Engineer: One lysine on a target strand is surrounded by the binder's CDR1 side chains. It belongs to a DUF4102 domain-containing protein from Orbaceae, and the binder is a nanobody.

Target sequence: MARKTHPLTDTQIKAAKPRDKDYSLFDGGGMYLLVKSNNSKIWRFKYTRPYAKKGALISFGSYPEVSLQQARKQRDEARGLIKQGVDPQEHKTEQEQRKHDEITITLKR

Starting nanobody: QVQLQESGGGLVQPGGSLRLSCTASESFFFINIMGWYRQISGKERELVARINILTGDTDYSDSVKGRFTITRDNTKNTVYLQMNSLKRGDTAVYYCNADYDDDDGEEEIWGQGTQVTVSS

In silico complex, binder last:
Amino acid sequence: MARKTHPLTDTQIKAAKPRDKDYSLFDGGGMYLLVKSNNSKIWRFKYTRPYAKKGALISFGSYPEVSLQQARKQRDEARGLIKQGVDPQEHKTEQEQRKHDEITITLKR
Amino acid sequence: QVQLQESGGGLVQPGGSLRLSCTASESFFFINIMGWYRQISGKERELVARINILTGDTDYSDSVKGRFTITRDNTKNTVYLQMNSLKRGDTAVYYCNADYDDDDGEEEIWGQGTQVTVSS
């Protein structure tokens, strides 16, 4: 299977400096790092929603708080969910709601 | 499957201008970078210009800087190459190229090519 985008390295990410305009460093598999002109570096992931047949975009957080390895783990988990017919954005929202509900239930005493 | 359709090639005199168009068969949402490569007869395919579809950031080979301009129209799923001050050395087949990348993997897409001939 031919790969058209070379995977990122930590060296490339550390060397990435802001430019006058935003630019992207692509890791493949739908994931890229958006380097903003203010030097914010944001992990982005593009995918097709399993049931809606429509493109979606989610963020895995900012570099360096989210490392390359952590972003790749999130991408691989999201890709696994998609193959099971589960929308990663909906799955994440449901988990966040469950944690919130659990905290709320615990505090109601 | 995304497909690319080029148009706008032809015969032009030295010093003249042409505008190439490349239209994707679907939305640019999964396209990272689009661009133009050319193959001069007897040589390897070489980069001419490319544009980051998300940000608009552009990159040009040295041989075309100041003469060629790549632009995008995301509403028409189309990129353009404005080619000014054409020289005989610009004669080539020009190929549109896209880096398509989604959750299922990445793939490089090529158009069929369009001939540009700069001749008196």

Analyst: That is target K46, met by binder F29, F30 and N32. Numbering runs sequentially along each chain, without an antibody scheme. Every structure and binding outcome here is computed, with no measurement behind it.

Engineer: Would D103I, in CDR3, hurt the binder's grip?

Analyst: No, it is predicted to improve it, and it becomes the running best. The aspartate lies against target F45, Y47 and I82 and hydrogen-bonds to the T48 backbone. Isoleucine gives up that bond and the Y47 contact, resting against F45, I82 and R79. This largely nonpolar patch between strand and helix probably suits a hydrocarbon better than a charge.

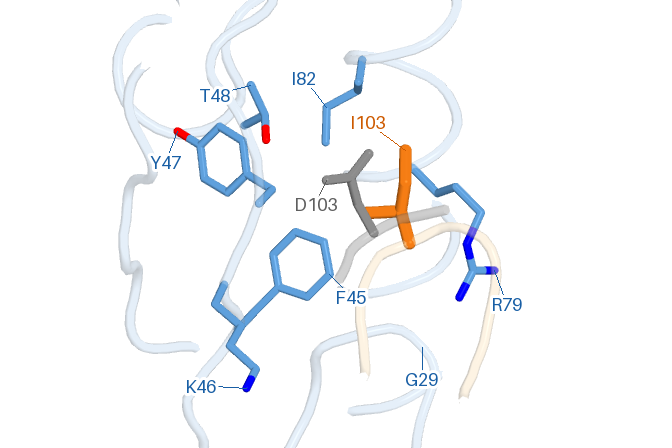
D103I near target F45, Y47, T48, R79 and I82, with the old side chain gray, the new one orange and target residues blue. Here and below, any dashes link polar atoms that lie close in one sampled model; some don't hold up in repeat predictions, and the text doesn't count them.

Engineer: What does E106G, also in CDR3, do to the bound state?

Analyst: Its predicted stability is about the same, so the running best stands. The glutamate hydrogen-bonds to target T5 and touches G28, whereas glycine only grazes T5. Those side-chain interactions apparently add little overall.

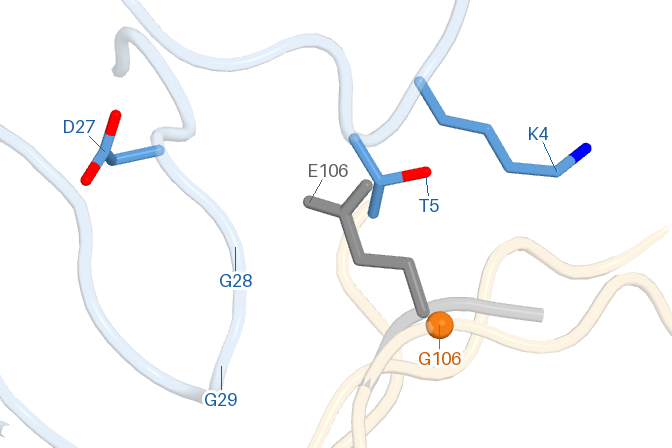
E106G beside target K4, T5, D27, G28 and G29.

Engineer: How would a binder carrying E108W fare?

Analyst: Likely on par with the running best, and it is not kept. Tryptophan preserves this CDR3 position's contacts with target A2 and R3, including the hydrogen bond to the R3 backbone, and adds K4. Binder E106 loses touch with target G28. Extra bulk against the N-terminal tail brings no evident gain.

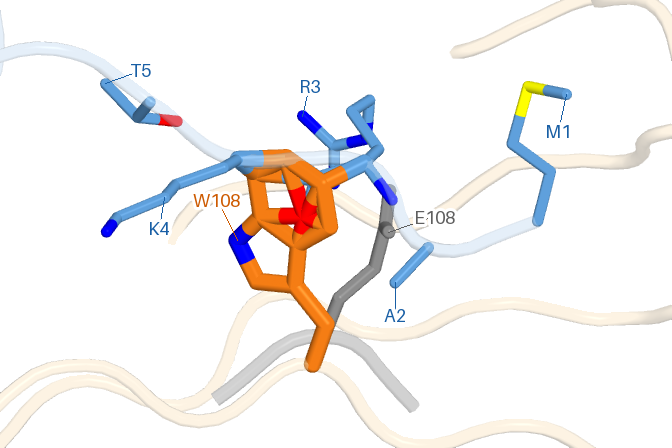
E108W along target residues M1 to T5.

Engineer: Would F29W, in CDR1, weaken binding?

Analyst: Yes, the prediction is weaker binding, so F29 stays. Phenylalanine lies against target K46, G55 and A56. Tryptophan retains these, reaches L57 and adds hydrogen bonds at K46 and Y47. However, binder F30 loses target T48, and binder E108 loosens from the tail. The larger ring may unsettle the surrounding fit.

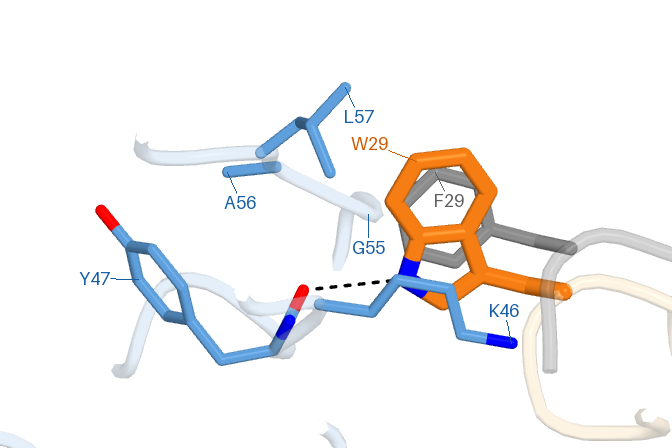
F29W among target K46, Y47, G55, A56 and L57.

Engineer: How does L54Y, in CDR2, affect the bound state?

Analyst: The modelled stability hardly changes, and leucine remains. It contacts target Y32, while tyrosine instead meets F26 and K46, hydrogen-bonding to the lysine. That looks like an even trade between neighbouring surfaces.

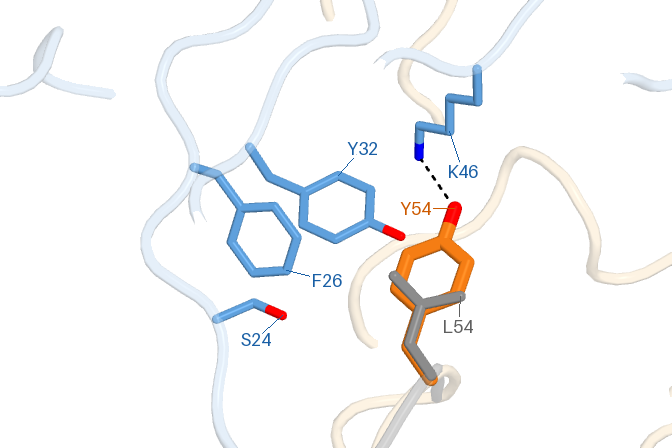
L54Y near target S24, F26, Y32 and K46.

Engineer: Where would N52V stand against the running best?

Analyst: Likely below it, so it is dropped. This CDR2 asparagine only brushes target S24 and F26, and valine brushes F26 alone. Such faint contacts explain little, though a branched, nonpolar side chain may be ill suited beside the serine.

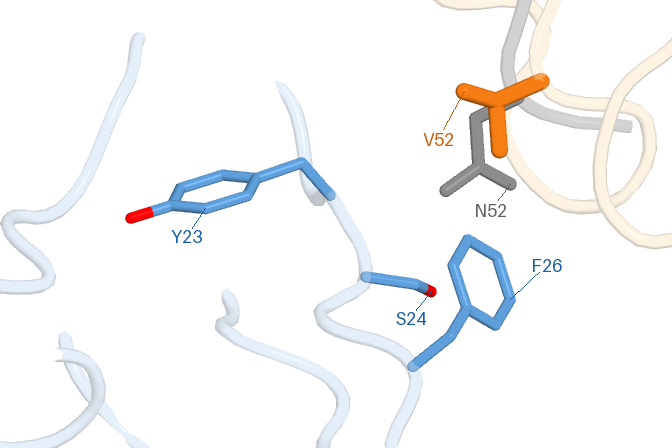
N52V facing target Y23, S24 and F26.

Engineer: Would N52D cost the binder any grip?

Analyst: No, predicted binding improves greatly, and N52D joins D103I in the running best. Aspartate turns the faint contact into hydrogen bonds with the side chain and backbone of target S24. Binder L54 also gains target F26, and binder E106 trades its T5 contacts for bonds to the K4 and H6 backbone. A strong acceptor plausibly secures CDR2 at this strand, which valine cannot do.

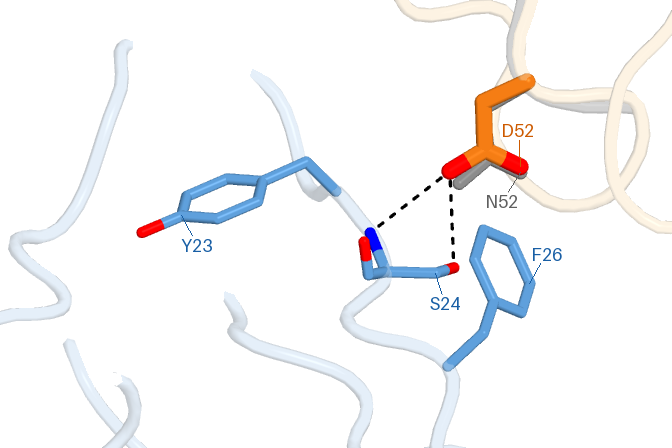
N52D facing target Y23, S24 and F26.

Engineer: What is the impact of the reverse mutation I103D now?

Analyst: The modelled bound state is destabilised, so isoleucine stays. Aspartate recovers hydrogen bonds with target T48 and R79, but again puts a charge against F45 and I82, and binder E106 loses its bonds to target K4 and H6. Isoleucine is thus preferred with either residue at binder position 52.

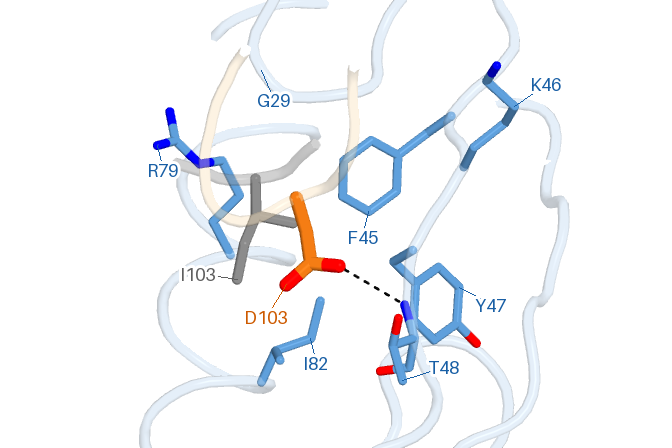
I103D near target F45, Y47, T48, R79 and I82.

Engineer: Were the binder to carry F29N, how would it do?

Analyst: Likely far worse than the running best, which stands. The backbone hydrogen bond to target K46 survives, but the ring's contacts with K46, G55 and A56 vanish. Binder F30, D102 and I103 lose interactions too. Given the tryptophan result, this spot seems to need a nonpolar ring of about phenylalanine's size.

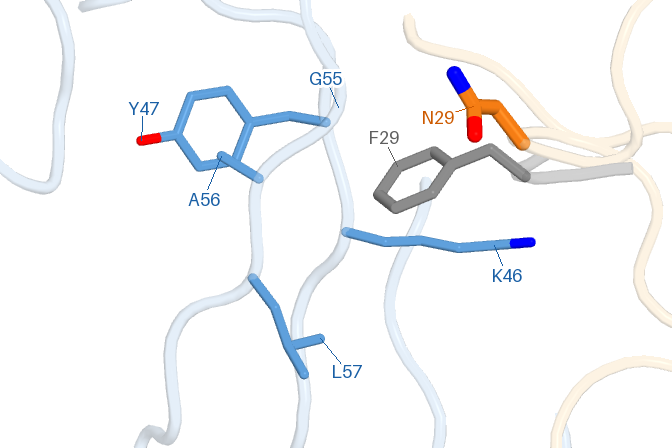
F29N among target K46, Y47, G55, A56 and L57.

Engineer: Would N32I, in CDR1, hurt binding?

Analyst: Yes, severely in the prediction, and it is discarded. Both residues lie against target F26, but only asparagine hydrogen-bonds to K46. Binder I33 also loses target F26, and binder D52 loses its bonds to target S24. The amide may help position both CDR1 and CDR2.

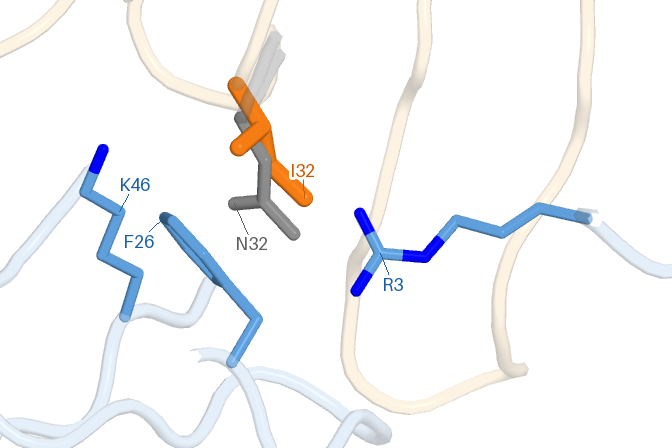
N32I near target R3, F26 and K46.

Engineer: How would you describe the bound state with E108L?

Analyst: Essentially unaltered in the model, so glutamate stays. Its salt bridge with target K4 gives way to a nonpolar contact with the same lysine. Like tryptophan, leucine suggests that this position tolerates quite different side chains.

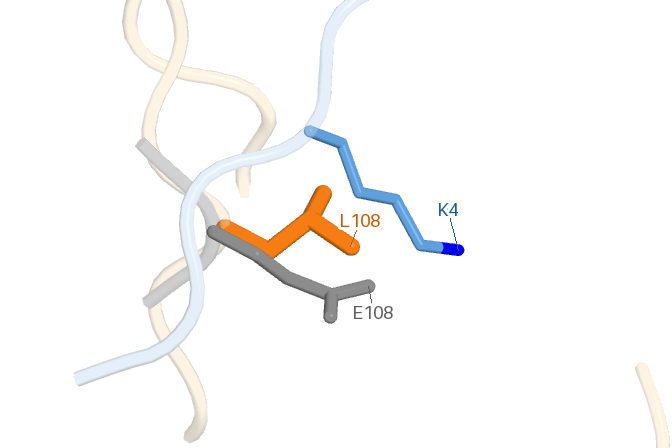
E108L beside target K4.

Engineer: How would the N32D variant compare with the running best?

Analyst: It is expected to be far worse, and asparagine is retained. Aspartate keeps target F26 and turns the K46 hydrogen bond into a salt bridge. But the binder shifts, and in CDR3, D102, I103 and E106 lose interactions with target G30, F45 and K4, respectively. With isoleucine also faring badly, the site seems to favor a neutral amide.

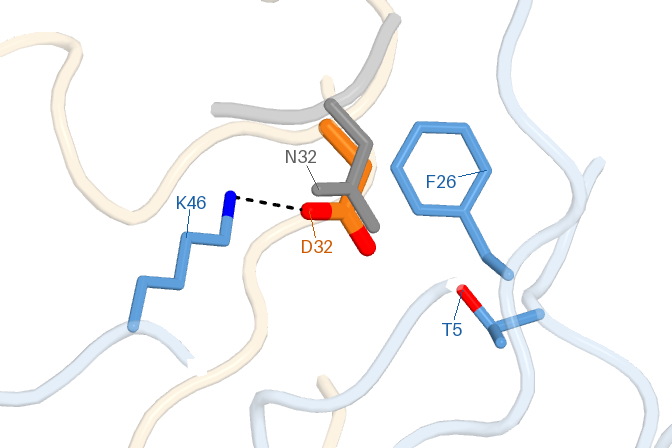
N32D near target T5, F26 and K46.

Engineer: Would T55H, in CDR2, loosen the grip?

Analyst: No, it is predicted to tighten it, and it enters the running best. Histidine keeps threonine's contacts with target D22 and Y23, including the D22 backbone hydrogen bond, and also bonds to S24 and its backbone. Binder D52 loses its own S24 bonds. Binder I33 moves from target F26 to A2 and R3, and binder N32 gains a bond to target T5. The longer polar ring appears to take over the hold on the strand.

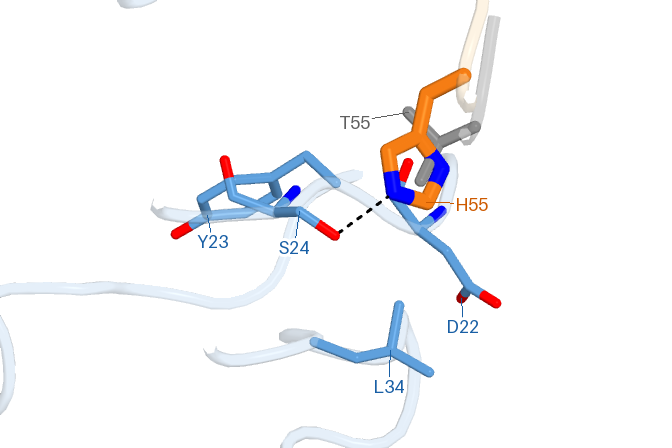
T55H beside target D22, Y23, S24 and L34.

Engineer: What does D101Q, in CDR3, mean for the bound state?

Analyst: The model shows it greatly destabilised, so D101 stays. Aspartate sits against target G28 and hydrogen-bonds to the backbone of G29 and G30. Glutamine merely skims this loop, and binder N32 loses its bonds to target T5 and K46. Glycines leave the backbone accessible, and a short carboxylate probably fits it better than a longer amide.

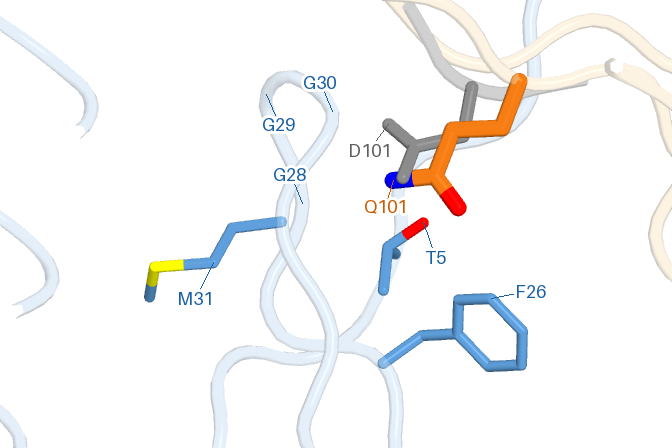
D101Q near target T5, F26 and the loop from G28 to M31.

Engineer: How would the binder fare with E106P?

Analyst: Likely better than the running best, so it is carried forward. Glutamate and proline both simply rest against target T5, so the contacts do not explain the gain. Proline may stiffen CDR3 in a useful shape, something glycine, which made little difference earlier, would not do.

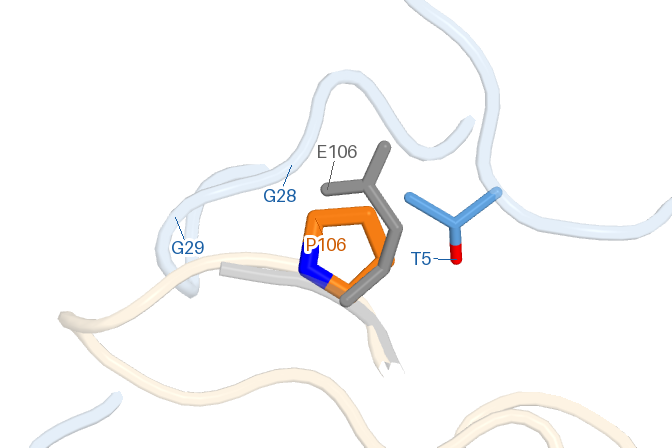
E106P beside target T5, G28 and G29.

Engineer: Would R50E, in CDR2, weaken the hold on the target?

Analyst: No, predicted binding holds steady, and arginine is kept. It touches target A2 and hydrogen-bonds to its backbone. Glutamate touches A2 and R3 and bonds to the R3 backbone instead. Binder D52 gains a salt bridge with target R3 but loses F26. The tail seems able to accommodate either charge.

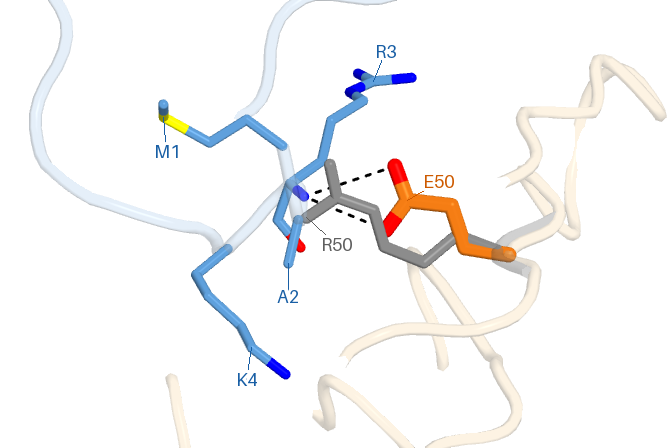
R50E along target M1, A2, R3 and K4.

Engineer: Which design comes out best overall?

Analyst: The one with N52D+T55H+D103I+E106P. It is predicted to bind far better than the start, and its interface is modelled with confidence.

Final nanobody: QVQLQESGGGLVQPGGSLRLSCTASESFFFINIMGWYRQISGKERELVARIDILHGDTDYSDSVKGRFTITRDNTKNTVYLQMNSLKRGDTAVYYCNADYDDIDGPEEIWGQGTQVTVSS

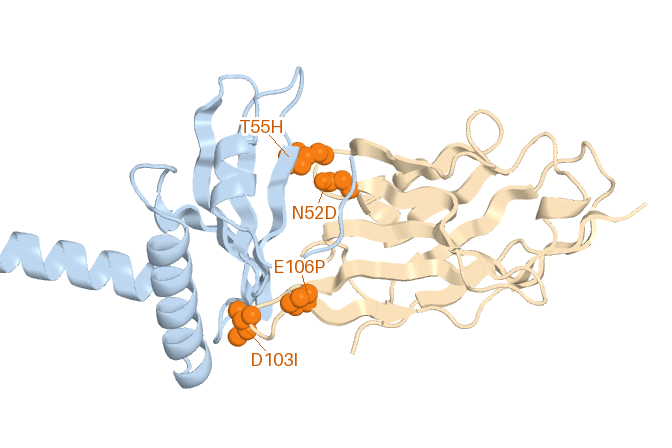
The whole final complex, with the target pale blue, the binder pale orange and the side chains that differ from the start as orange spheres.

Engineer: So what does this target want from a binder?

Analyst: The predictions favor phenylalanine at binder position 29 against target K46, G55 and A56, and asparagine at 32 beside F26 and K46. They favor a short carboxylate at 101 for the G28 to G30 loop, and a nonpolar isoleucine at 103 against F45, R79 and I82. In CDR2 they favor aspartate at 52 and histidine at 55, with histidine holding target S24 once both are present. Proline is preferred at 106, possibly for loop shape. Binder positions 50, 54 and 108 tolerate the replacements tried, without benefit.

The predictions argue against enlarging F29 or making it small and polar, replacing N32 with a hydrocarbon or an acid, and putting valine at 52, glutamine at 101 or aspartate at 103. An added hydrogen bond or salt bridge is no guarantee of a better design, particularly when contacts elsewhere are lost.